Tuning a nanobody against an ArnR1-like winged helix protein

The surface this nanobody covers runs from one face of a helix onto a pair of short strands and the loop between them, mixing hydrophobic and aromatic side chains with a few charges. It belongs to an ArnR1-like winged helix-turn-helix domain-containing protein from an unclassified member of the Nitrososphaerota. Every structure here is a model, and every effect on binding is a prediction from assessing those models, with nothing measured.

Target sequence: MKSVFANRKKRSRDEIIASILFTAKQGTSKTGIMYANYLSFSQLNKYLIFGVKSKIIYLNGDGKYFTTPKGLEYLKCFEEVHNIENSAVAKRKLLDEILAGEDYT

Starting nanobody: QVQLQESGGGLVQAGGSLRLSCAASGSTISDAVNGWYRQAPGKQREFVAISAGDITEYAGSVKGRFTISRDNAKNTVYLQMNSLEPEDTAVYYCNVWDPSGDYWGQGTQVTVSA

In silico complex, binder last:
């Protein structure tokens, strides 16, 4: 068995942002976002600063983060892109399977 | 109706200081994200400073020289600008936003002469 860590795919920036926005839909603490998204304190701070500057996440007076309407739009678009990419990957695999074992040489 | 009025701009020599004020009416700034942006002629509007809860952040070019603050009793956001450089010449805009609205002032001109 290969290491589980050897098989883990690195998350893109967009995946991390989308995951944070999903976590914060109903409001959550900074700690709640950190644990749900497997982020270090330093990583989370960078994403939250970006999110507030971009107006996709909002910090209220009680220290809770909420996904904004703009953030929900981003999340919806991300999910649509992700579905299209998965479809494309599946089609490319089918092309490879149709040609499995063939040698162009 | 929410209105933001910037003031405190003007002409200043390089190395000088100015304090910009942004007075809000029709909404409170205490629970909102408060920010300053600027736009030089022919350039895109750029981020200067932001304050939201325990978050305070500055553009790299102004860090250490500019300080954002607020006076909740006066419903006013400030930008203290020290050690001004000619590159700081721009129209400065106040931004106040929360989930219910995103409000901008009309801007105040800051001109820094060499």
């Amino acid at each position: 068995m290969k290491s589980v860590f050897a098989n883990r795919k690195k998350r893109s920036r967009d995946e991390i942002i989308a995951s944070i926005l999903f976590t914060a839909k109903q409001g959550t603490s900074k700690t709640g976002i950190m644990y749900a998204n497997y982020l270090s304190f330093s990583q989370l701070n960078k994403y939250l600063i970006f999110g507030v500057k971009s107006k996709i996440i909002y910090l209220n007076g009680d220290g809770k983060y909420f996904t904004t309407p703009k953030g929900l739009e981003y999340l919806k678009c991300f999910e649509e892109v992700h579905n299209i990419e998965n479809s494309a990957v599946a089609k490319r695999k089918l092309l490879d399977e149709i040609l499995a074992g063939e040698d162009y040489t | 109706q929410v209105q933001l009025q910037e003031s405190g701009g003007g002409l200043v020599q390089a190395g000088g200081s100015l304090r910009l004020s942004c007075a809000a009416s029709g909404s409170t700034i205490s629970d909102a994200v408060n920010g300053w942006y600027r736009q030089a002629p022919g350039k895109q509007r750029e981020f200067v400073a932001i304050s939201a809860g325990d978050i305070t952040e500055y553009a790299g070019s102004v860090k250490g020289r500019f300080t954002i603050s607020r006076d909740n009793a006066k419903n006013t956001v400030y930008l203290q600008m020290n050690s001004l450089e000619p590159e700081d010449t721009a129209v400065y805009y106040c931004n106040v936003w929360d989930p219910s609205g995103d409000y901008w002032g009309q801007g105040t001109q800051v001109t820094v002469s060499a």

Residues are numbered sequentially along each chain, with no antibody numbering scheme. At the outset, the binder's V33, F47, I50 and E57 lie against the helix, around target I49, V52 and K53. In CDR3, W97, D98 and P99 gather on target Y58, while N95 and D102 make polar contacts with target K55. Each step alters the working design, meaning the best one so far.

1. What does I55L do in CDR2? Computed binding stays about level. The binder's isoleucine rests on target L59 and Y65, whereas leucine keeps Y65 and exchanges L59 for L48 and I49 on the helix. Elsewhere, binder D31 gains a hydrogen bond to the backbone of target G61, but V33 leaves target Y58 and N95 loses its hydrogen bond to target K55. Gains and losses seem to cancel, and the starting sequence remains the working design.

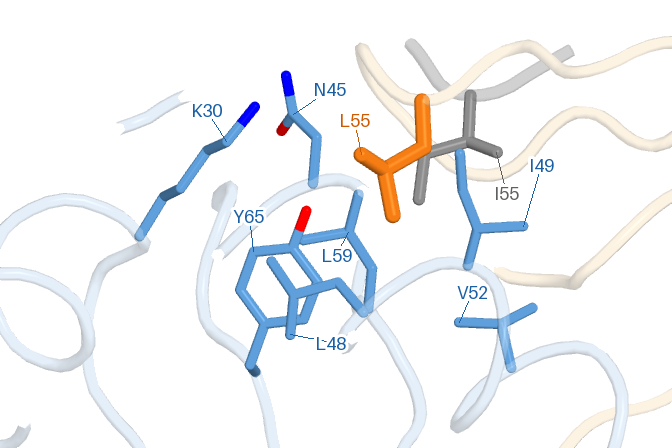
I55L near target L48, I49, L59 and Y65, with the old side chain in gray, the new one in orange and target residues in blue. These views use one predicted model apiece and draw its polar contacts as dashes; some don't hold up in repeat predictions, and the text doesn't count them.

2. How does I55Y+D102Y fare? Computed binding goes down sharply, and the model cannot place the binder reliably. Tyrosine may be too bulky for the space beside target L59 and Y65, and replacing D102 removes the charge that pairs with target K55. Either could be responsible, and neither change is kept.

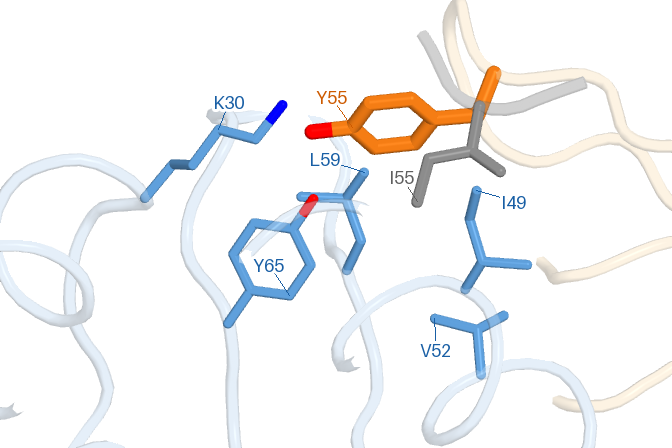
I55Y, laid onto the earlier design's pose, with target I49, V52, L59 and Y65.

3. What comes of S30R+G53Y? This pair is expected to enhance affinity greatly. In CDR1, S30 has no lasting contact, but arginine forms a salt bridge with target D62 and a hydrogen bond to the backbone of target G61. In CDR2, G53 only grazes target L59, while tyrosine lies across L59, G61, D62 and G63. Binder A52 also meets target L59, though V33 slips off target Y58. Glycines leave the target loop's backbone exposed, which plausibly suits both a flat ring and a long hydrogen bond donor. The pair shares the credit and enters the working design.

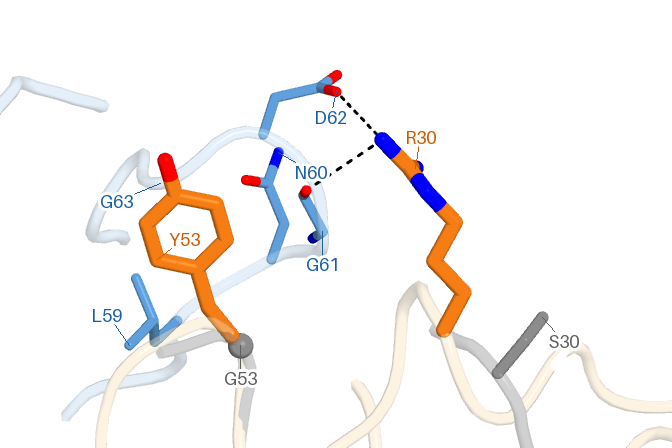
S30R+G53Y beside the target segment from L59 to G63.

4. Does Y53Q+D98Y make a difference? Predicted affinity hardly moves. Glutamine still covers target L59, G61 and G63, though not D62, and the new tyrosine in CDR3 only brushes target Y58, which D98 sits against. Binder D31 picks up a hydrogen bond to the target's G61 backbone, and V33 returns to target Y58. Position 53 apparently need not be aromatic, although the paired changes could mask each other. The working design stays as it is.

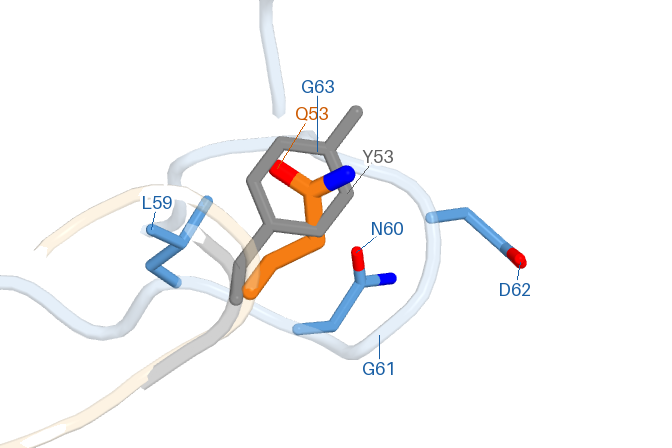
Y53Q with target L59, G61, D62 and G63.

5. What happens with D54V+E57R in CDR2? Computed binding goes down steeply, with no dependable model of the complex. Binder D54 sits at the fringe of target K30, L59 and Y65, and E57 rests on target I49, close to K53. Removing one acid and turning another into a base may be a poor match for those target lysines, but the two effects cannot be separated. Both changes are dropped.

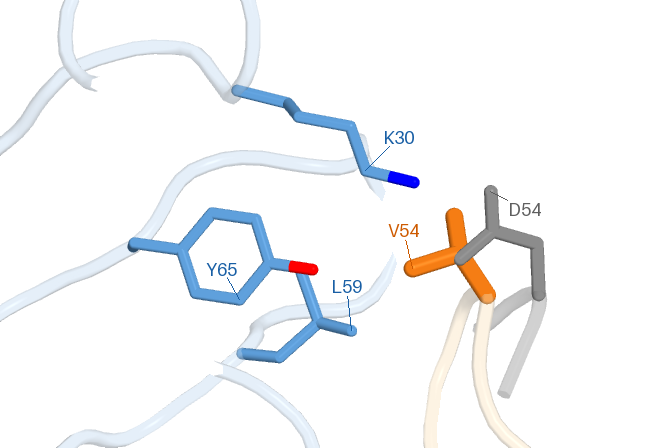
D54V, laid onto the earlier design's pose, near target K30, L59 and Y65.

6. Where does A32G+I55V lead? It is expected to reduce affinity. Glycine gives up the faint contact between binder A32 and target Y58, while valine at 55 still touches target L59, as isoleucine does, and V33 regains target Y58. The contacts explain little here, though a looser CDR1 or a smaller hydrophobic side chain could each carry a cost. The pair is set aside.

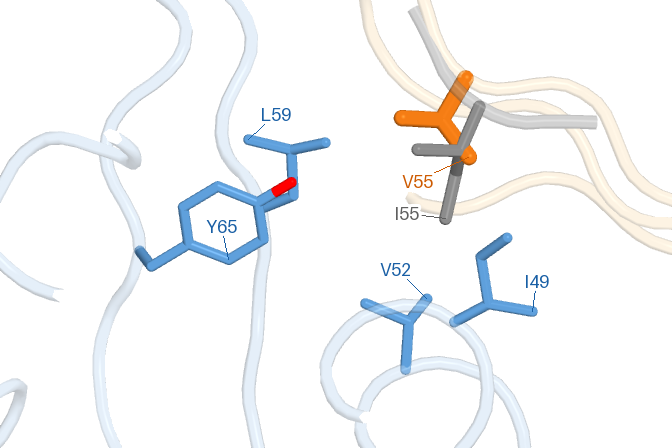
I55V among target I49, V52, L59 and Y65.

7. What is the effect of Y53G+W97F? Computed binding goes down a long way, and the binder's position becomes uncertain. Glycine removes the ring that covers the target loop. Phenylalanine shrinks a CDR3 tryptophan that spans target V52, K55, Y58 and T68, and it may not reach as far. With two broad contacts altered together, neither can take the blame alone, and the working design keeps Y53 and W97.

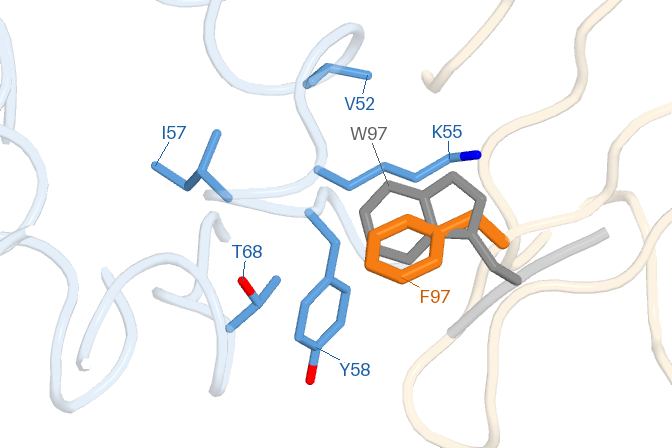
W97F with target V52, K55, Y58 and T68.

8. How about D31G+P99F? A large reduction in affinity is expected, and no convincing bound arrangement emerges. Both original binder residues meet target Y58, D31 through a backbone hydrogen bond and P99 through direct packing. Glycine could still make that bond, but may let CDR1 move too freely, while phenylalanine could crowd the tyrosine or reshape CDR3. Neither change goes forward.

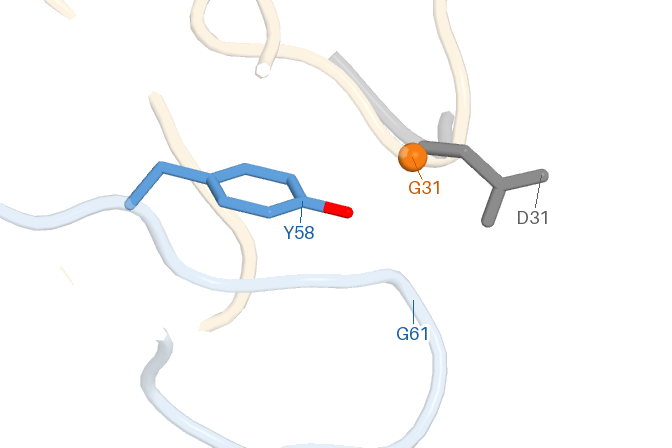
D31G next to target Y58 and G61.

9. What follows from R30N+W97M? Computed binding goes down heavily. Short, neutral asparagine merely skims target G61, losing arginine's hydrogen bond and its salt bridge to target D62. Methionine holds target K55, Y58 and T68 but misses V52, and binder D98 comes away from target Y58. New contacts from binder V33, Y37 and W104, to target Y58, the K53 backbone and K55 respectively, do not compensate. Both losses probably matter, and the pair is discarded.

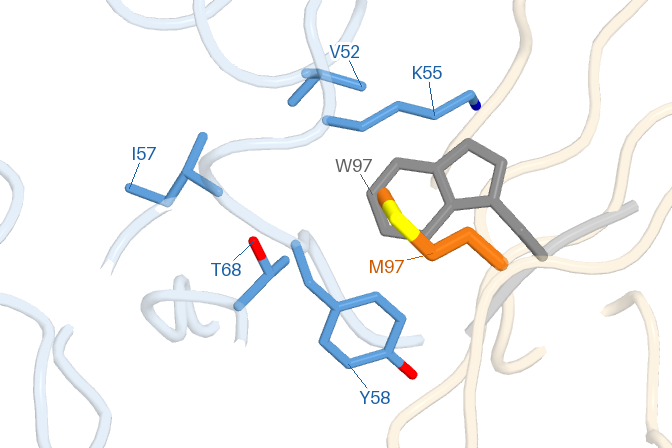
W97M with target V52, K55, Y58 and T68.

10. What does Y53W do on its own? Tryptophan here is expected to reduce affinity. It keeps target L59 and G61 and adds N60, but gives up D62 and G63. The salt bridge from binder R30 to target D62 also breaks, and binder A52 and I55 both lose target L59. The larger ring seems to displace its neighbors from the target, so tyrosine stays.

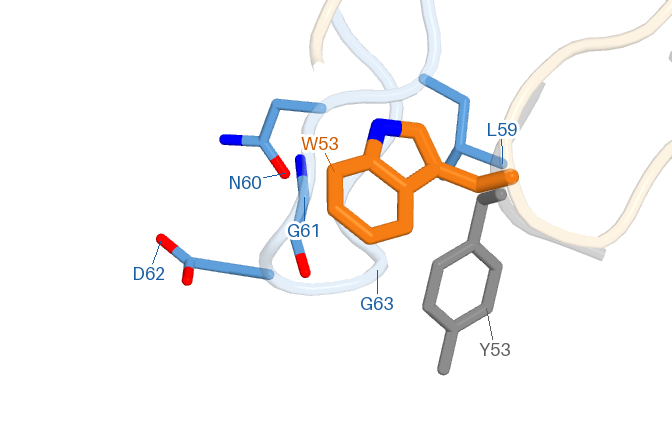
Y53W against target L59, N60, G61, D62 and G63.

11. How does I55L behave in the current working design? Computed binding goes up. Here the binder's isoleucine contacts only target L59, while leucine keeps that contact and extends to target I49. Binder V33 also settles back on target Y58. Leucine branches farther from the backbone, which may help it link helix and strand. The same change is neutral in step 1, suggesting that its value depends on the surroundings created by R30 and Y53. L55 is carried forward.

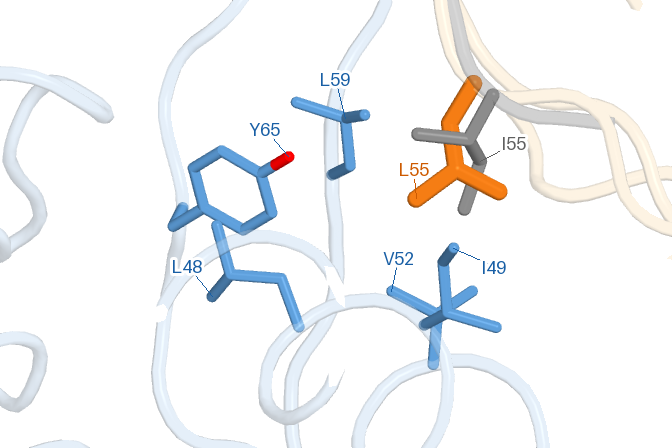
I55L among target L48, I49, V52, L59 and Y65.

12. What does E57D+P99L bring? Together they are expected to enhance affinity. Aspartate keeps the contact with target I49 and adds a salt bridge to target K53, perhaps because the shorter side chain positions its charge better. Leucine at 99 retains target Y58 and reaches F66 and T68, covering more nonpolar surface than proline. Binder L55 now touches target V52 as well. Either change could supply the gain, and both join the working design.

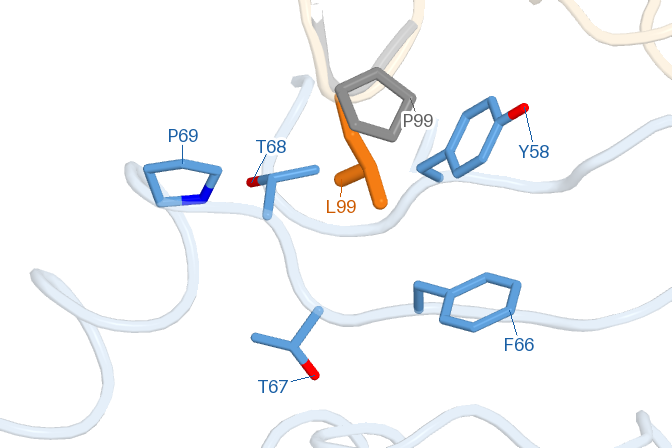
P99L with target Y58, F66 and T68.

13. Does S100A matter? Computed binding is essentially unchanged. Neither serine nor alanine at this CDR3 position makes a consistent contact with the target, so the hydroxyl appears to contribute little. The working design retains serine.

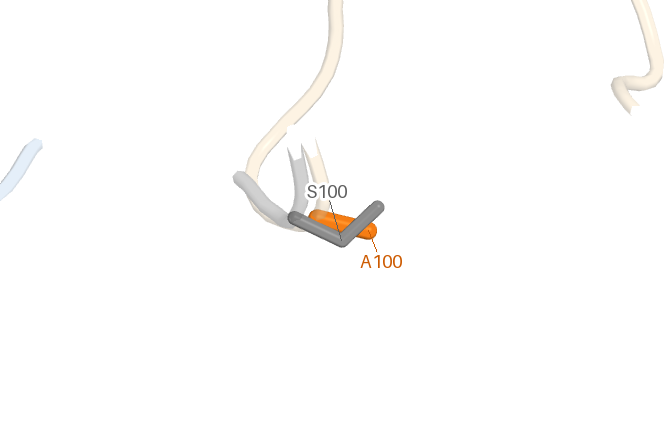
S100A, with no target residue close enough to be drawn.

14. What happens when Y53G is made alone? Computed binding goes down. Tyrosine's coverage of target L59, G61, D62 and G63 shrinks to a glancing touch on L59. Binder L55 shifts from target V52 toward L48 and Y65, and V33 loses target Y58. This isolates a contribution from Y53, most likely through covering the loop, and it stays in place.

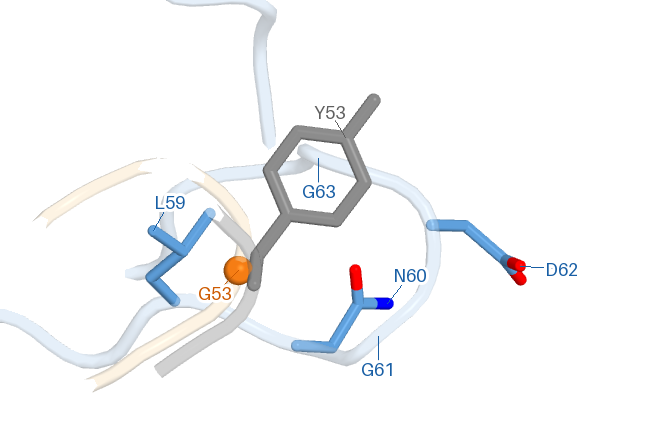
Y53G beside the target segment from L59 to G63.

15. What is the result of N34V in CDR1? Predicted affinity stays about the same. Neither side chain engages the target in any steady way. Nearby, binder D31 takes over from R30 in hydrogen bonding to the target's G61 backbone, which brings it close to the like charge of target D62. The reshuffle offers no evident benefit, and N34 remains.

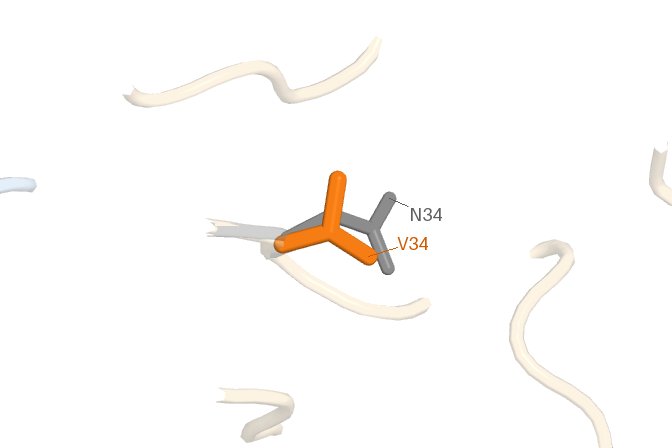
N34V, with no target residue near enough to appear.

16. How does D57T+D98V turn out? The pair is expected to reduce affinity substantially. Threonine still rests on target I49 but cannot form the salt bridge with target K53, and valine makes only marginal contact with target Y58. Farther away, binder R30 loses its links to target G61 and D62, and L55 leaves target V52. Since D98 can be replaced in step 4, the lost salt bridge is a reasonable suspect, though valine might also distort CDR3. Neither change is adopted.

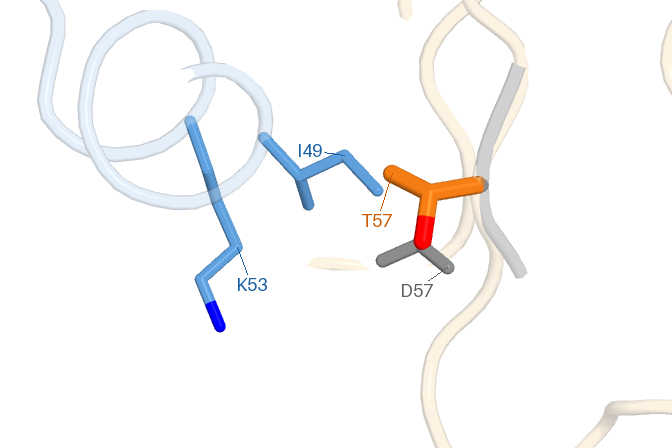
D57T with target I49 and K53.

The best design overall comes from step 12 and carries S30R+G53Y+I55L+E57D+P99L. Its computed binding is far stronger than the starting nanobody's, and its interface is modelled with confidence.

Final nanobody: QVQLQESGGGLVQAGGSLRLSCAASGSTIRDAVNGWYRQAPGKQREFVAISAYDLTDYAGSVKGRFTISRDNAKNTVYLQMNSLEPEDTAVYYCNVWDLSGDYWGQGTQVTVSA

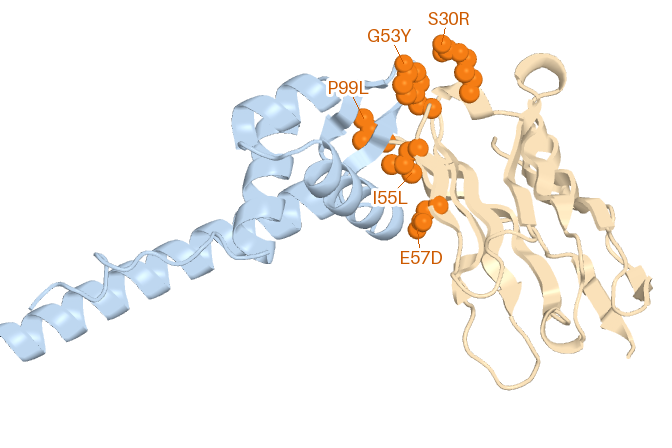
The whole final complex, with the target in pale blue, the binder in pale orange and the side chains that differ from the start as orange spheres.

The predictions favor a hydrophobic center with well-placed charges around it. On the binder, V33, F47 and I50 cover the target's helix, and leucine at 55 links target I49, V52 and L59. Tryptophan at 97 spans target V52 to T68, and leucine at 99 lies on target Y58, F66 and T68. The target's G61 to G63 loop suits tyrosine at binder position 53, with glutamine a possible alternative. The favored charge pairs are binder R30 with target D62, binder D57 with target K53, and binder D102 with target K55.

The models argue against glycine or tryptophan at binder position 53. Shrinking W97, removing the paired charges, putting glycine at 31 or 32, and using tyrosine or valine at 55 or phenylalanine at 99 also look risky, although these appear only in combined changes. Binder positions 34 and 100, which make no lasting contact, offer no predicted gain from the substitutions tried.